# Nanobody substitutions against a 2Fe-2S cluster binding protein

The target is a 2Fe-2S iron-sulfur cluster binding domain-containing protein from Alphaproteobacteria, and the binder is a nanobody.

Target sequence: MVQLHFIQPDGTRTSIEAEPGRSVMEVVQSNGIAGIVAECGGSMACATCHAFIDEATIEKIGRSSDMEDEMLDFAATPRRDNSRLTCQVTVTDALEGAEIEIPAEQH

Starting nanobody: QVQLQESGGGLVQAGGSLRLSCKASGILVSRYLMTWYRQAPGKERELVALILPRGPTDTVDSVKGRFTISRDNVQNTVYLEMNNLKPEDTAVYYCNARSRGALYEYWGQGTQVTVSS

In silico complex, binder last:
């Protein structure tokens, strides 16, 4: 199991133990964590699974693909250097203890 | 001033084909994230396919291999080619355009696709 920490826009922190092999988006949905809308069921296609991953973890898991990178420009909350689409991030040991910020989609 | 006009829907037998068109005015389809959605009665709207400004496309698994999105920048039109249609594809199909930074989003009025068994 891999421990993940989800941080809501209001600072509320939720820690989840996740099975390796699932996407971070699937972990969010199966655990009822608010703020990620997976319209596409694991497809990159909707940019509604946007989140910010802490910089130490980002360095371990590699960069987004070219397509994910272009899609991030269309996310409802403006992208940052640490933005990923969580449907494209697989739970592995590299994510142990990761801090994942949920964006405020109202802006 | 921005308008997205869907066309090409209709009644078709299972196994048949349709091509939907989304003609845009007031924006260039080459500069927006262009997406087809659909909504069946009593169900939530779901994403079907999209095309990014640089050209990459994606489709949801339930229609992969059967539906293809494409874009004609000269005609300022996005297409959804639907093959091997099934009754579960019955829905109103909507064209959507979203700008970078999500500052602007536009919807068409929708076109009905009905697949009979």
């Amino acid at each position: 199991m891999v421990q993940l920490h989800f941080i809501q826009p209001d600072g509320t922190r939720t820690s989840i133990e996740a099975e390796p092999g699932r996407s971070v988006m699937e972990v969010v949905q199966s655990n009822g964590i608010a703020g990620i809308v997976a319209e596409c069921g694991g497809s990159m296609a909707c940019a509604t699974c946007h989140a910010f991953i802490d910089e130490a973890t980002i360095e371990k898991i590699g960069r987004s693909s070219d397509m994910e990178d272009e899609m991030l420009d269309f996310a409802a909350t403006p992208r940052r250097d640490n933005s990923r689409l969580t449907c494209q991030v697989t739970v592995t040991d590299a994510l142990e203890g990761a801090e994942i910020e949920i964006p405020a989609e109202q802006h | 001033q921005v308008q997205l006009q869907e066309s090409g829907g209709g009644l078709v037998q299972a196994g048949g084909s349709l091509r939907l068109s989304c003609k845009a005015s007031g924006i260039l389809v080459s500069r927006y994230l262009m997406t087809w959605y659909r909504q069946a009665p009593g169900k939530e709207r779901e994403l079907v396919a999209l095309i990014l400004p640089r050209g990459p496309t994606d489709t949801v698994d339930s229609v992969k291999g059967r539906f293809t999105i494409s874009r004609d920048n000269v005609q300022n039109t996005v297409y959804l080619e639907m093959n091997n249609l099934k009754p579960e594809d019955t829905a109103v199909y909507y064209c959507n355009a979203r700008s970078r930074g999500a500052l602007y989003e536009y919807w068409g009025q929708g076109t009905q696709v009905t697949v009979s068994s």

The target site combines helical residues, both acidic (D66, E70, D73) and hydrophobic (M67, M71, F74), with loop residues E39, C40, S43 to C46, A75 and A76. Numbering is sequential along each chain, not an antibody scheme.

All structures and effects here are computed predictions, not measurements. Each variant is made from, and compared with, the best design so far, called the working design. Substitutions are always in the nanobody, and the residues they touch belong to the target.

1. R54K, P56Y and D58N change CDR2, where R54 hydrogen-bonds through its backbone to target E70, P56 rests on M67, and D58 only grazes the site. The predicted effect is positive, and this becomes the working design. K54 keeps the E70 bond, Y56 covers D66 as well as M67, and N58 bonds to the S43 backbone. Broader coverage may help, but the contributions cannot be separated.

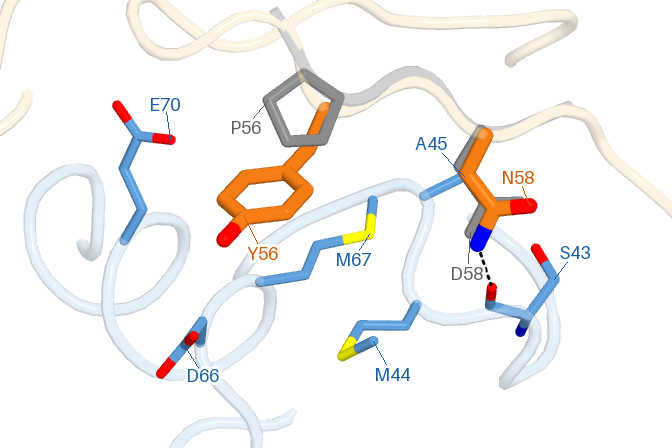
D58N and P56Y near target S43, D66 and M67, with old side chains gray, new ones orange and target residues blue. In every panel, a dashed line is a polar contact in that particular model; a bond that most other predictions lack is treated as absent in the text.

2. Y56I and N58V replace the residues on target D66, M67 and the S43 loop, while E105L alters a CDR3 residue that brushes H107. The variant ranks worse and is dropped. I56 misses D66, V58 cannot make the S43 hydrogen bond, and L105 has no steady contact. Reduced coverage by CDR2 is a possible cause.

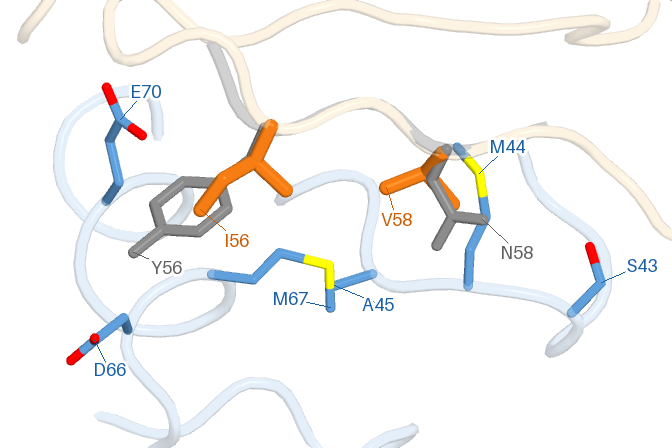
N58V and Y56I near target S43, M44, D66 and M67.

3. Y32G and E105R change marginal contacts with target F74 and H107, and R100A replaces a CDR3 arginine salt-bridged to E70 and D73. Together they are expected to hurt, so none is kept. A100 touches only F74, while R105 gains a salt bridge to E39. Leaving the helix's acids without their arginine plausibly outweighs that gain.

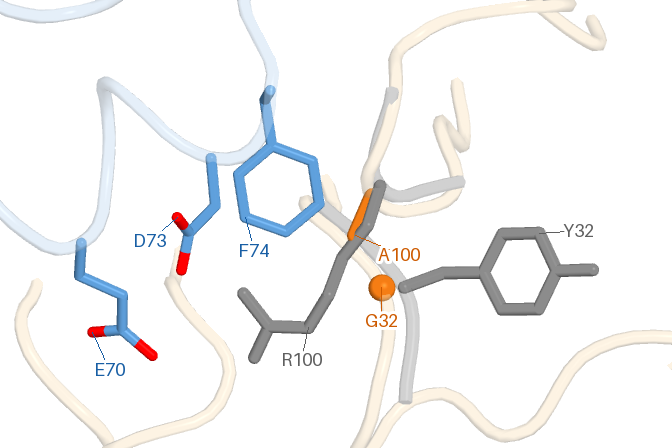
R100A and Y32G near target E70, D73 and F74.

4. N58D changes the residue bonded to target S43, and A102G trims one that skims F74 to A76. The ranking is about level, and the working design stays. D58 loses the hydrogen bond and lies against M44, while G102 remains peripheral. The S43 bond therefore looks dispensable.

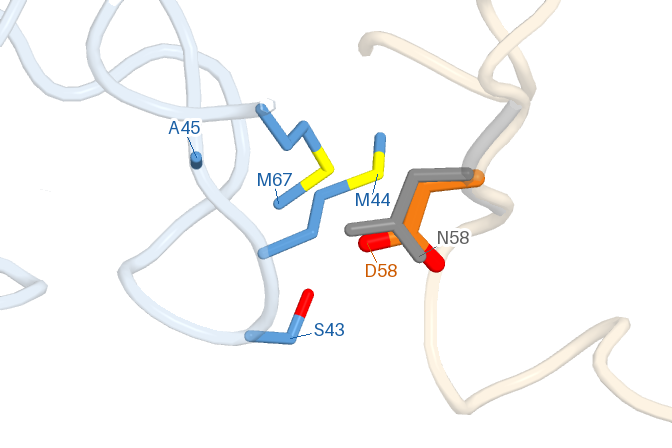
N58D near target S43, M44, A45 and M67.

5. L50V shortens a CDR2 side chain lying against target A45 and M71. The result is a better predicted binder and the new working design. V50 keeps both contacts, while binder L33 now reaches M71 and binder P53 reaches E70. A smaller residue here may let its neighbors settle closer to the helix.

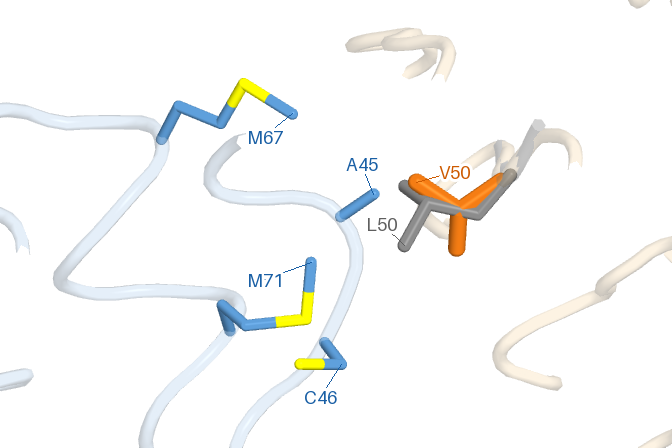
L50V near target A45 and M71.

6. S99G and A102G remove CDR3 side chains that graze target F74 and rest on A76, respectively. The predicted effect is neutral, and neither is kept. G99 stays marginal, and G102 makes a backbone hydrogen bond with A75 that brings no evident benefit.

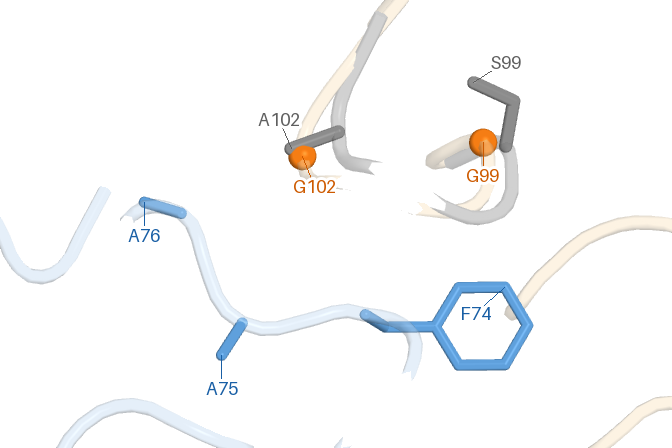
A102G and S99G near target F74, A75 and A76.

7. A102G alone removes the methyl group resting on target A76. The ranking hardly moves, so alanine stays. G102 only skims A75 and A76, suggesting that this edge contact contributes little.

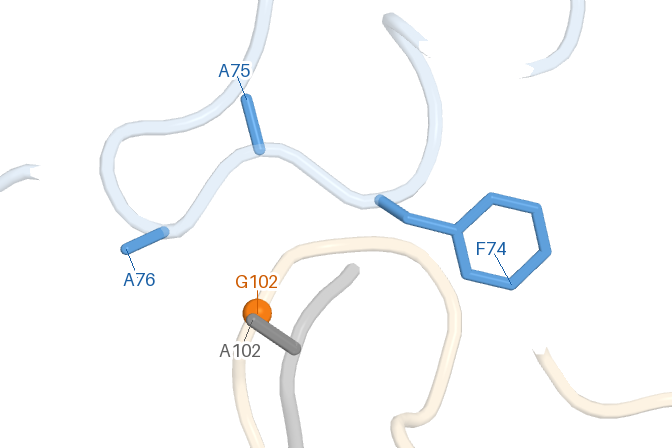
A102G near target F74, A75 and A76.

8. P53N replaces a proline against target E70 and F74, and N58V replaces the asparagine on S43 and M67. The variant ranks far worse and is discarded. N53 makes a backbone bond to E70 and V58 spreads along the S43 loop, but binder L52 loses M67 and F74, and binder R100 loses its E70 salt bridge. Proline's rigidity may organize CDR2, though N58V could share the blame.

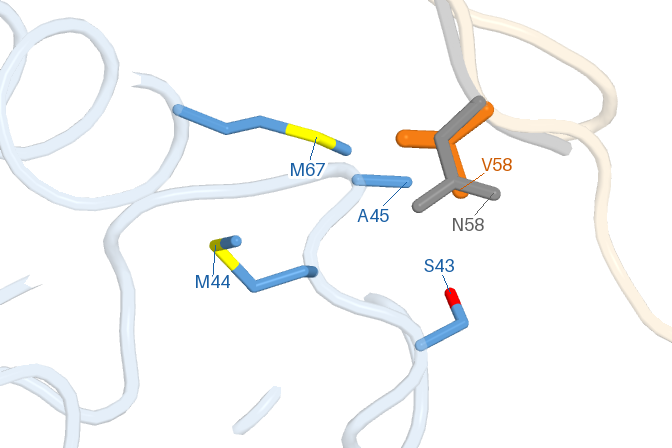
N58V near target S43, M44, A45 and M67.

9. L28S changes a CDR1 residue with no steady target contact, and A102G again trims the contact with A76. No real change is predicted, and the working design stands. S28 remains off the interface and G102 at its edge, which probably explains the indifference.

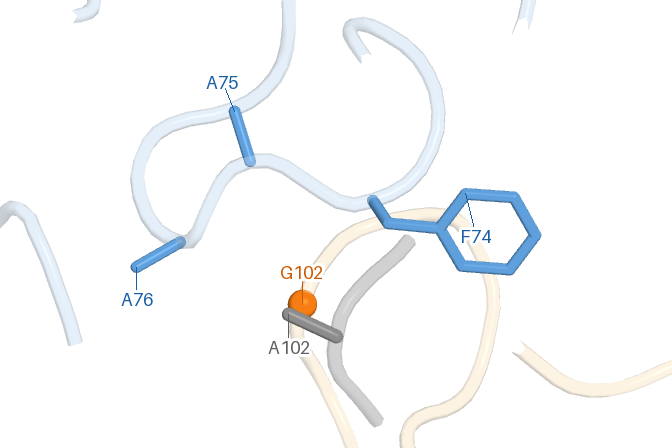
A102G beside target F74, A75 and A76.

10. K54R, N58D and R100L change the residues bonded to target E70, to S43, and to E70 and D73, respectively. This is a poorer predicted binder and is set aside. R54 keeps its backbone bond and D58 finds the A45 backbone, while L100 touches D73 and F74 without salt bridges. Since N58D was tolerated in variant 4, the lost charge at 100 is the leading suspect.

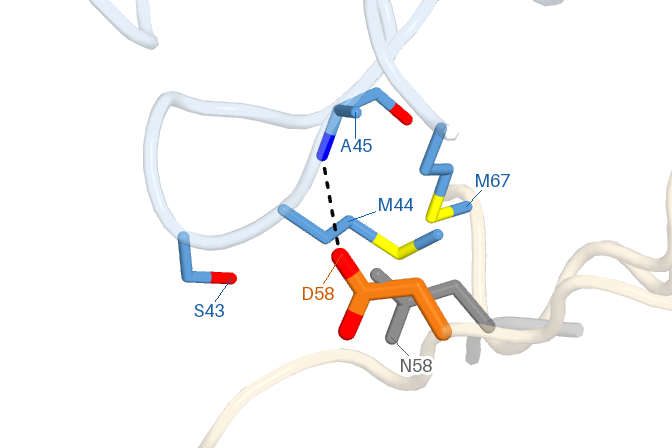
N58D beside target S43, M44, A45 and M67.

11. L52F enlarges a CDR2 leucine nestled among target M67, E70, M71 and F74. With it come Y56F, on D66 and M67, and G101S, whose backbone bonds to D73. The predicted effect is strongly negative, and all are dropped. F56 and S101 retain their contacts, but F52 loses F74 and binder V50 loses M71. The ring at 52 may fit poorly, although it is not tested alone.

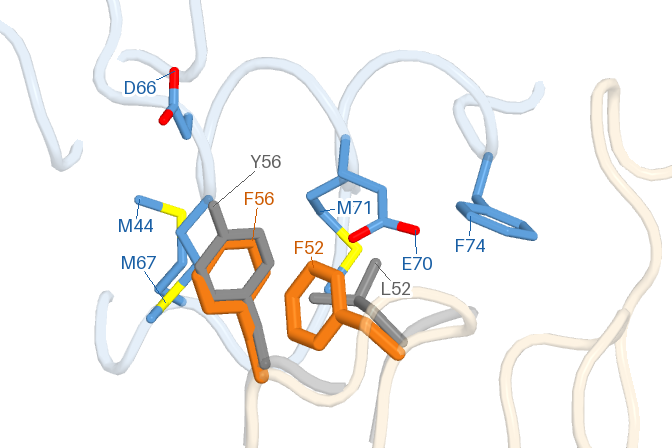
L52F and Y56F near target D66, M67, E70, M71 and F74.

12. L52R alone puts a long, charged side chain among target M67, E70, M71 and F74. It is expected to hurt greatly, so leucine stays. R52 bonds to the M44 and M67 backbones but loses F74, and binder V50, P53 and Y56 each lose a helix contact. New hydrogen bonds apparently cannot repay the disrupted hydrophobic fit.

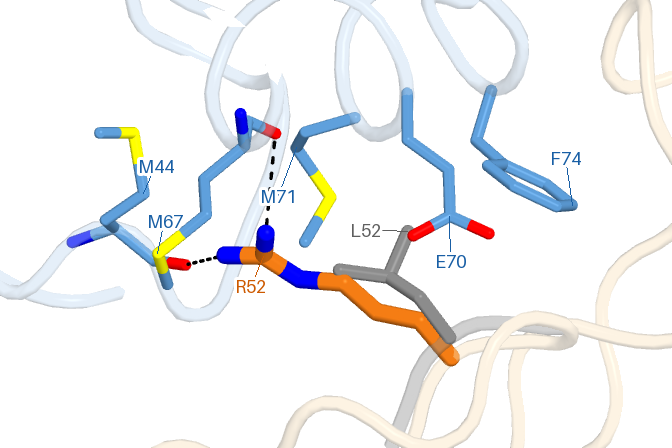
L52R near target M44, M67, E70, M71 and F74.

13. R31K swaps a CDR1 residue that has no steady target contact. The variant ranks about the same and is not adopted. K31 keeps the charge and likewise finds no partner, so the interface probably has little to respond to.

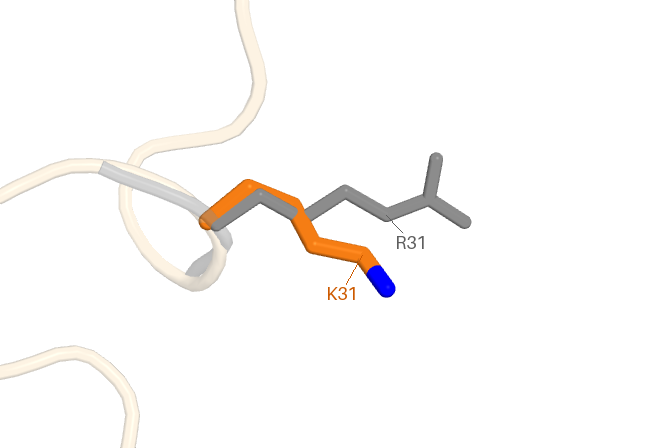
R31K, with no target residue close enough to draw.

14. V50L, N58P and G101L alter residues touching target A45 and M71, S43 and M67, and D73, respectively. The predicted effect is negative, and the working design is unchanged. L50 and L101 keep their contacts, P58 loses the S43 bond, and binder K54 and Y56 gain bonds to D66. The L33 and P53 contacts from variant 5 vanish, consistent with leucine crowding position 50, though the other substitutions may contribute.

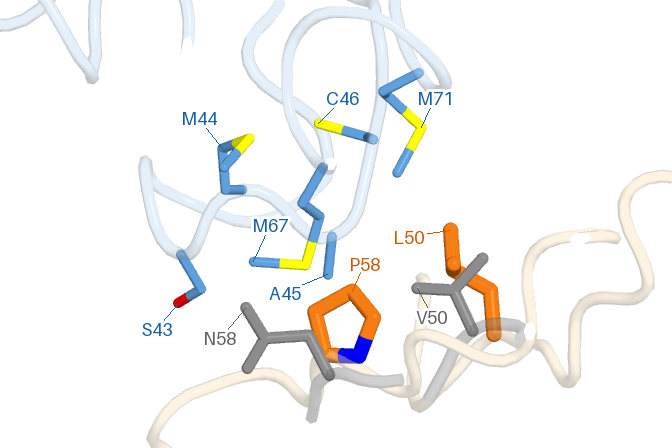
N58P and V50L near target S43, A45, M67 and M71.

15. L52A cuts back the leucine contacting target M67, E70, M71 and F74. It ranks worse and is not kept. A52 reaches only E70, and binder V50 loses M71. Alanine seems too small to fill a space that arginine fills badly.

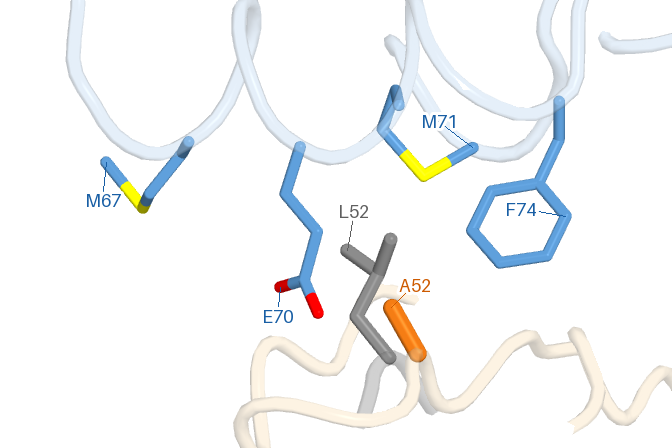
L52A near target M67, E70, M71 and F74.

16. L52Y and N58F put aromatic rings in place of the leucine on the target helix and the asparagine on S43 and M67. The variant is a far poorer predicted binder and is abandoned. Y52 loses M67, while F58 extends to M71 and binder V50 loses that contact. The rings may overcrowd the interface, but neither is isolated.

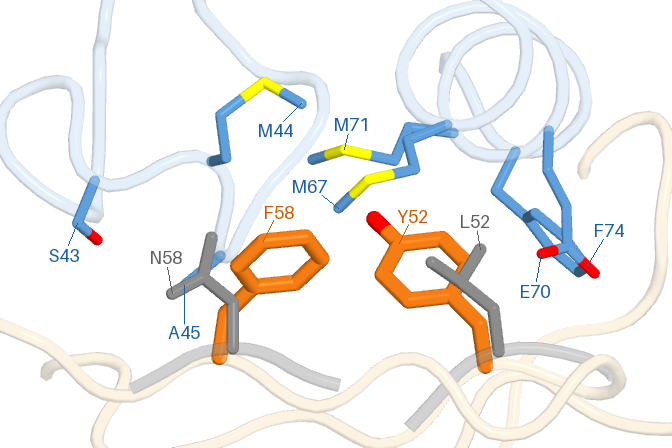
L52Y and N58F near target M44, A45, M67, M71 and F74.

17. L28S changes the CDR1 residue lacking steady contact, and V50S replaces the valine against target A45 and M71. The pair is expected to help and becomes the working design. S50 gives up M71 but hydrogen-bonds to the A45 backbone. Binder K54 and Y56 gain bonds to D66, while L52 and N58 leave M67. Because L28S made no evident difference in variant 9, the small, polar S50 is the likelier cause.

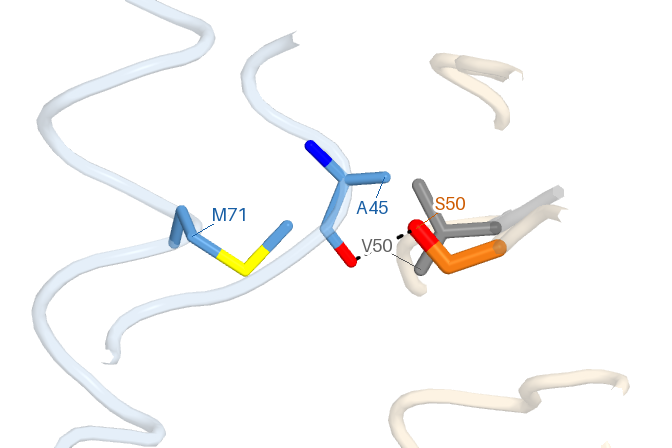
V50S near target A45 and M71.

18. Y56F removes the hydroxyl that bonds to target D66 from a ring lying on D66 and M67. The predicted effect is negligible, so tyrosine stays. F56 keeps the packing, while the hydrogen bond and binder K54's salt bridge to D66 disappear. Those polar contacts seem to add little.

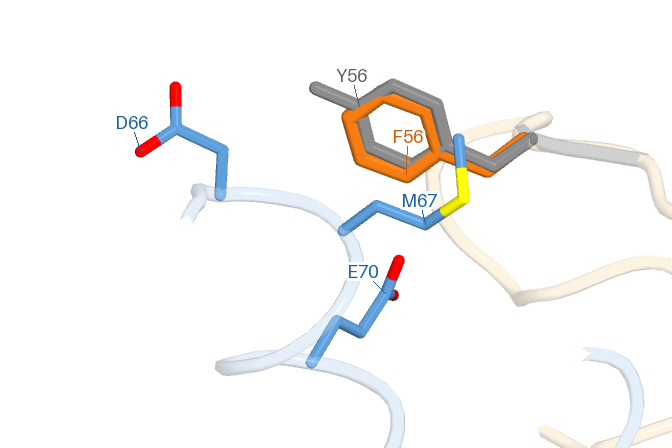
Y56F near target D66, M67 and E70.

19. L33V shortens a CDR1 residue on target M71 and F74, while T59A and S99A change residues that graze S43 and F74. The variant ranks worse and is dropped. V33 misses M71, binder L52 loses F74, and the bonds to D66 go, while A59 and A99 stay marginal. Thinner hydrophobic packing is a plausible reason, though L33V is not tested alone.

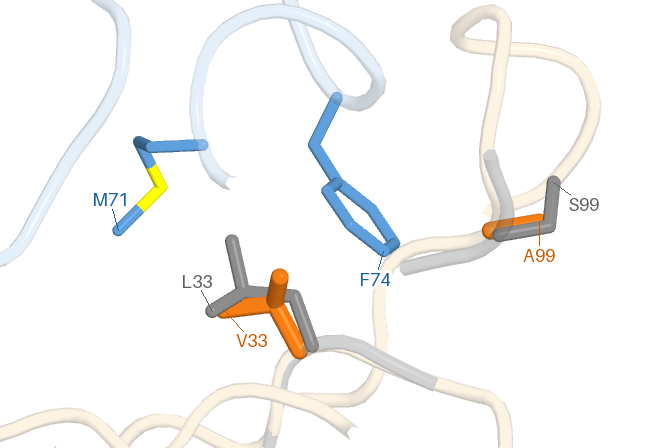
L33V and S99A near target M71 and F74.

The best design overall is variant 17, which ranks far better than the start and has a confidently predicted interface. It carries L28S, L50S, R54K, P56Y and D58N.

Final nanobody: QVQLQESGGGLVQAGGSLRLSCKASGISVSRYLMTWYRQAPGKERELVASILPKGYTNTVDSVKGRFTISRDNVQNTVYLEMNNLKPEDTAVYYCNARSRGALYEYWGQGTQVTVSS

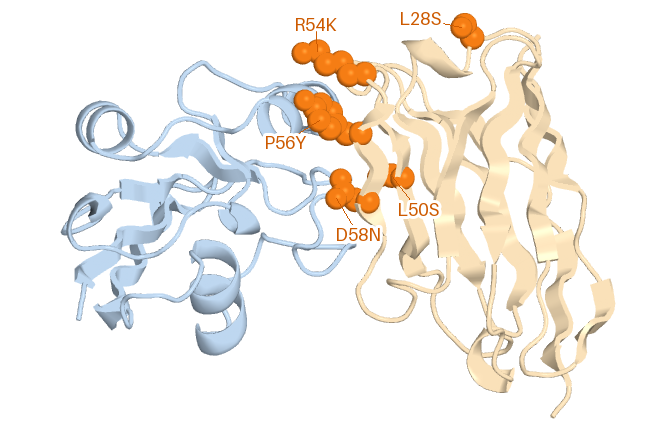
The final complex, with the target pale blue, the binder pale orange and side chains that differ from the start as orange spheres.

The predictions favor a binder that covers target M71 and F74 with medium-sized aliphatic side chains and meets the neighboring acids with positive charge. Binder L52 is the clearest case, since every variant with a smaller, aromatic or charged residue there ranks lower. Combined substitutions also support keeping binder L33 and P53 on the helix, and R100 paired with target E70 and D73.

Binder position 50 favors a small side chain, with serine able to bond to the target A45 backbone. At 56, either tyrosine or phenylalanine suits target D66 and M67. Framework residues Y37, L47 and V60 contact the target loop around E39 and C40, but their importance is untested. The substitutions tried at binder 28, 31 and 102 matter little. The predictions argue against adding bulk at 50 or 52, removing the charge at 100, and trading the hydrophobic fit on the helix for extra hydrogen bonds.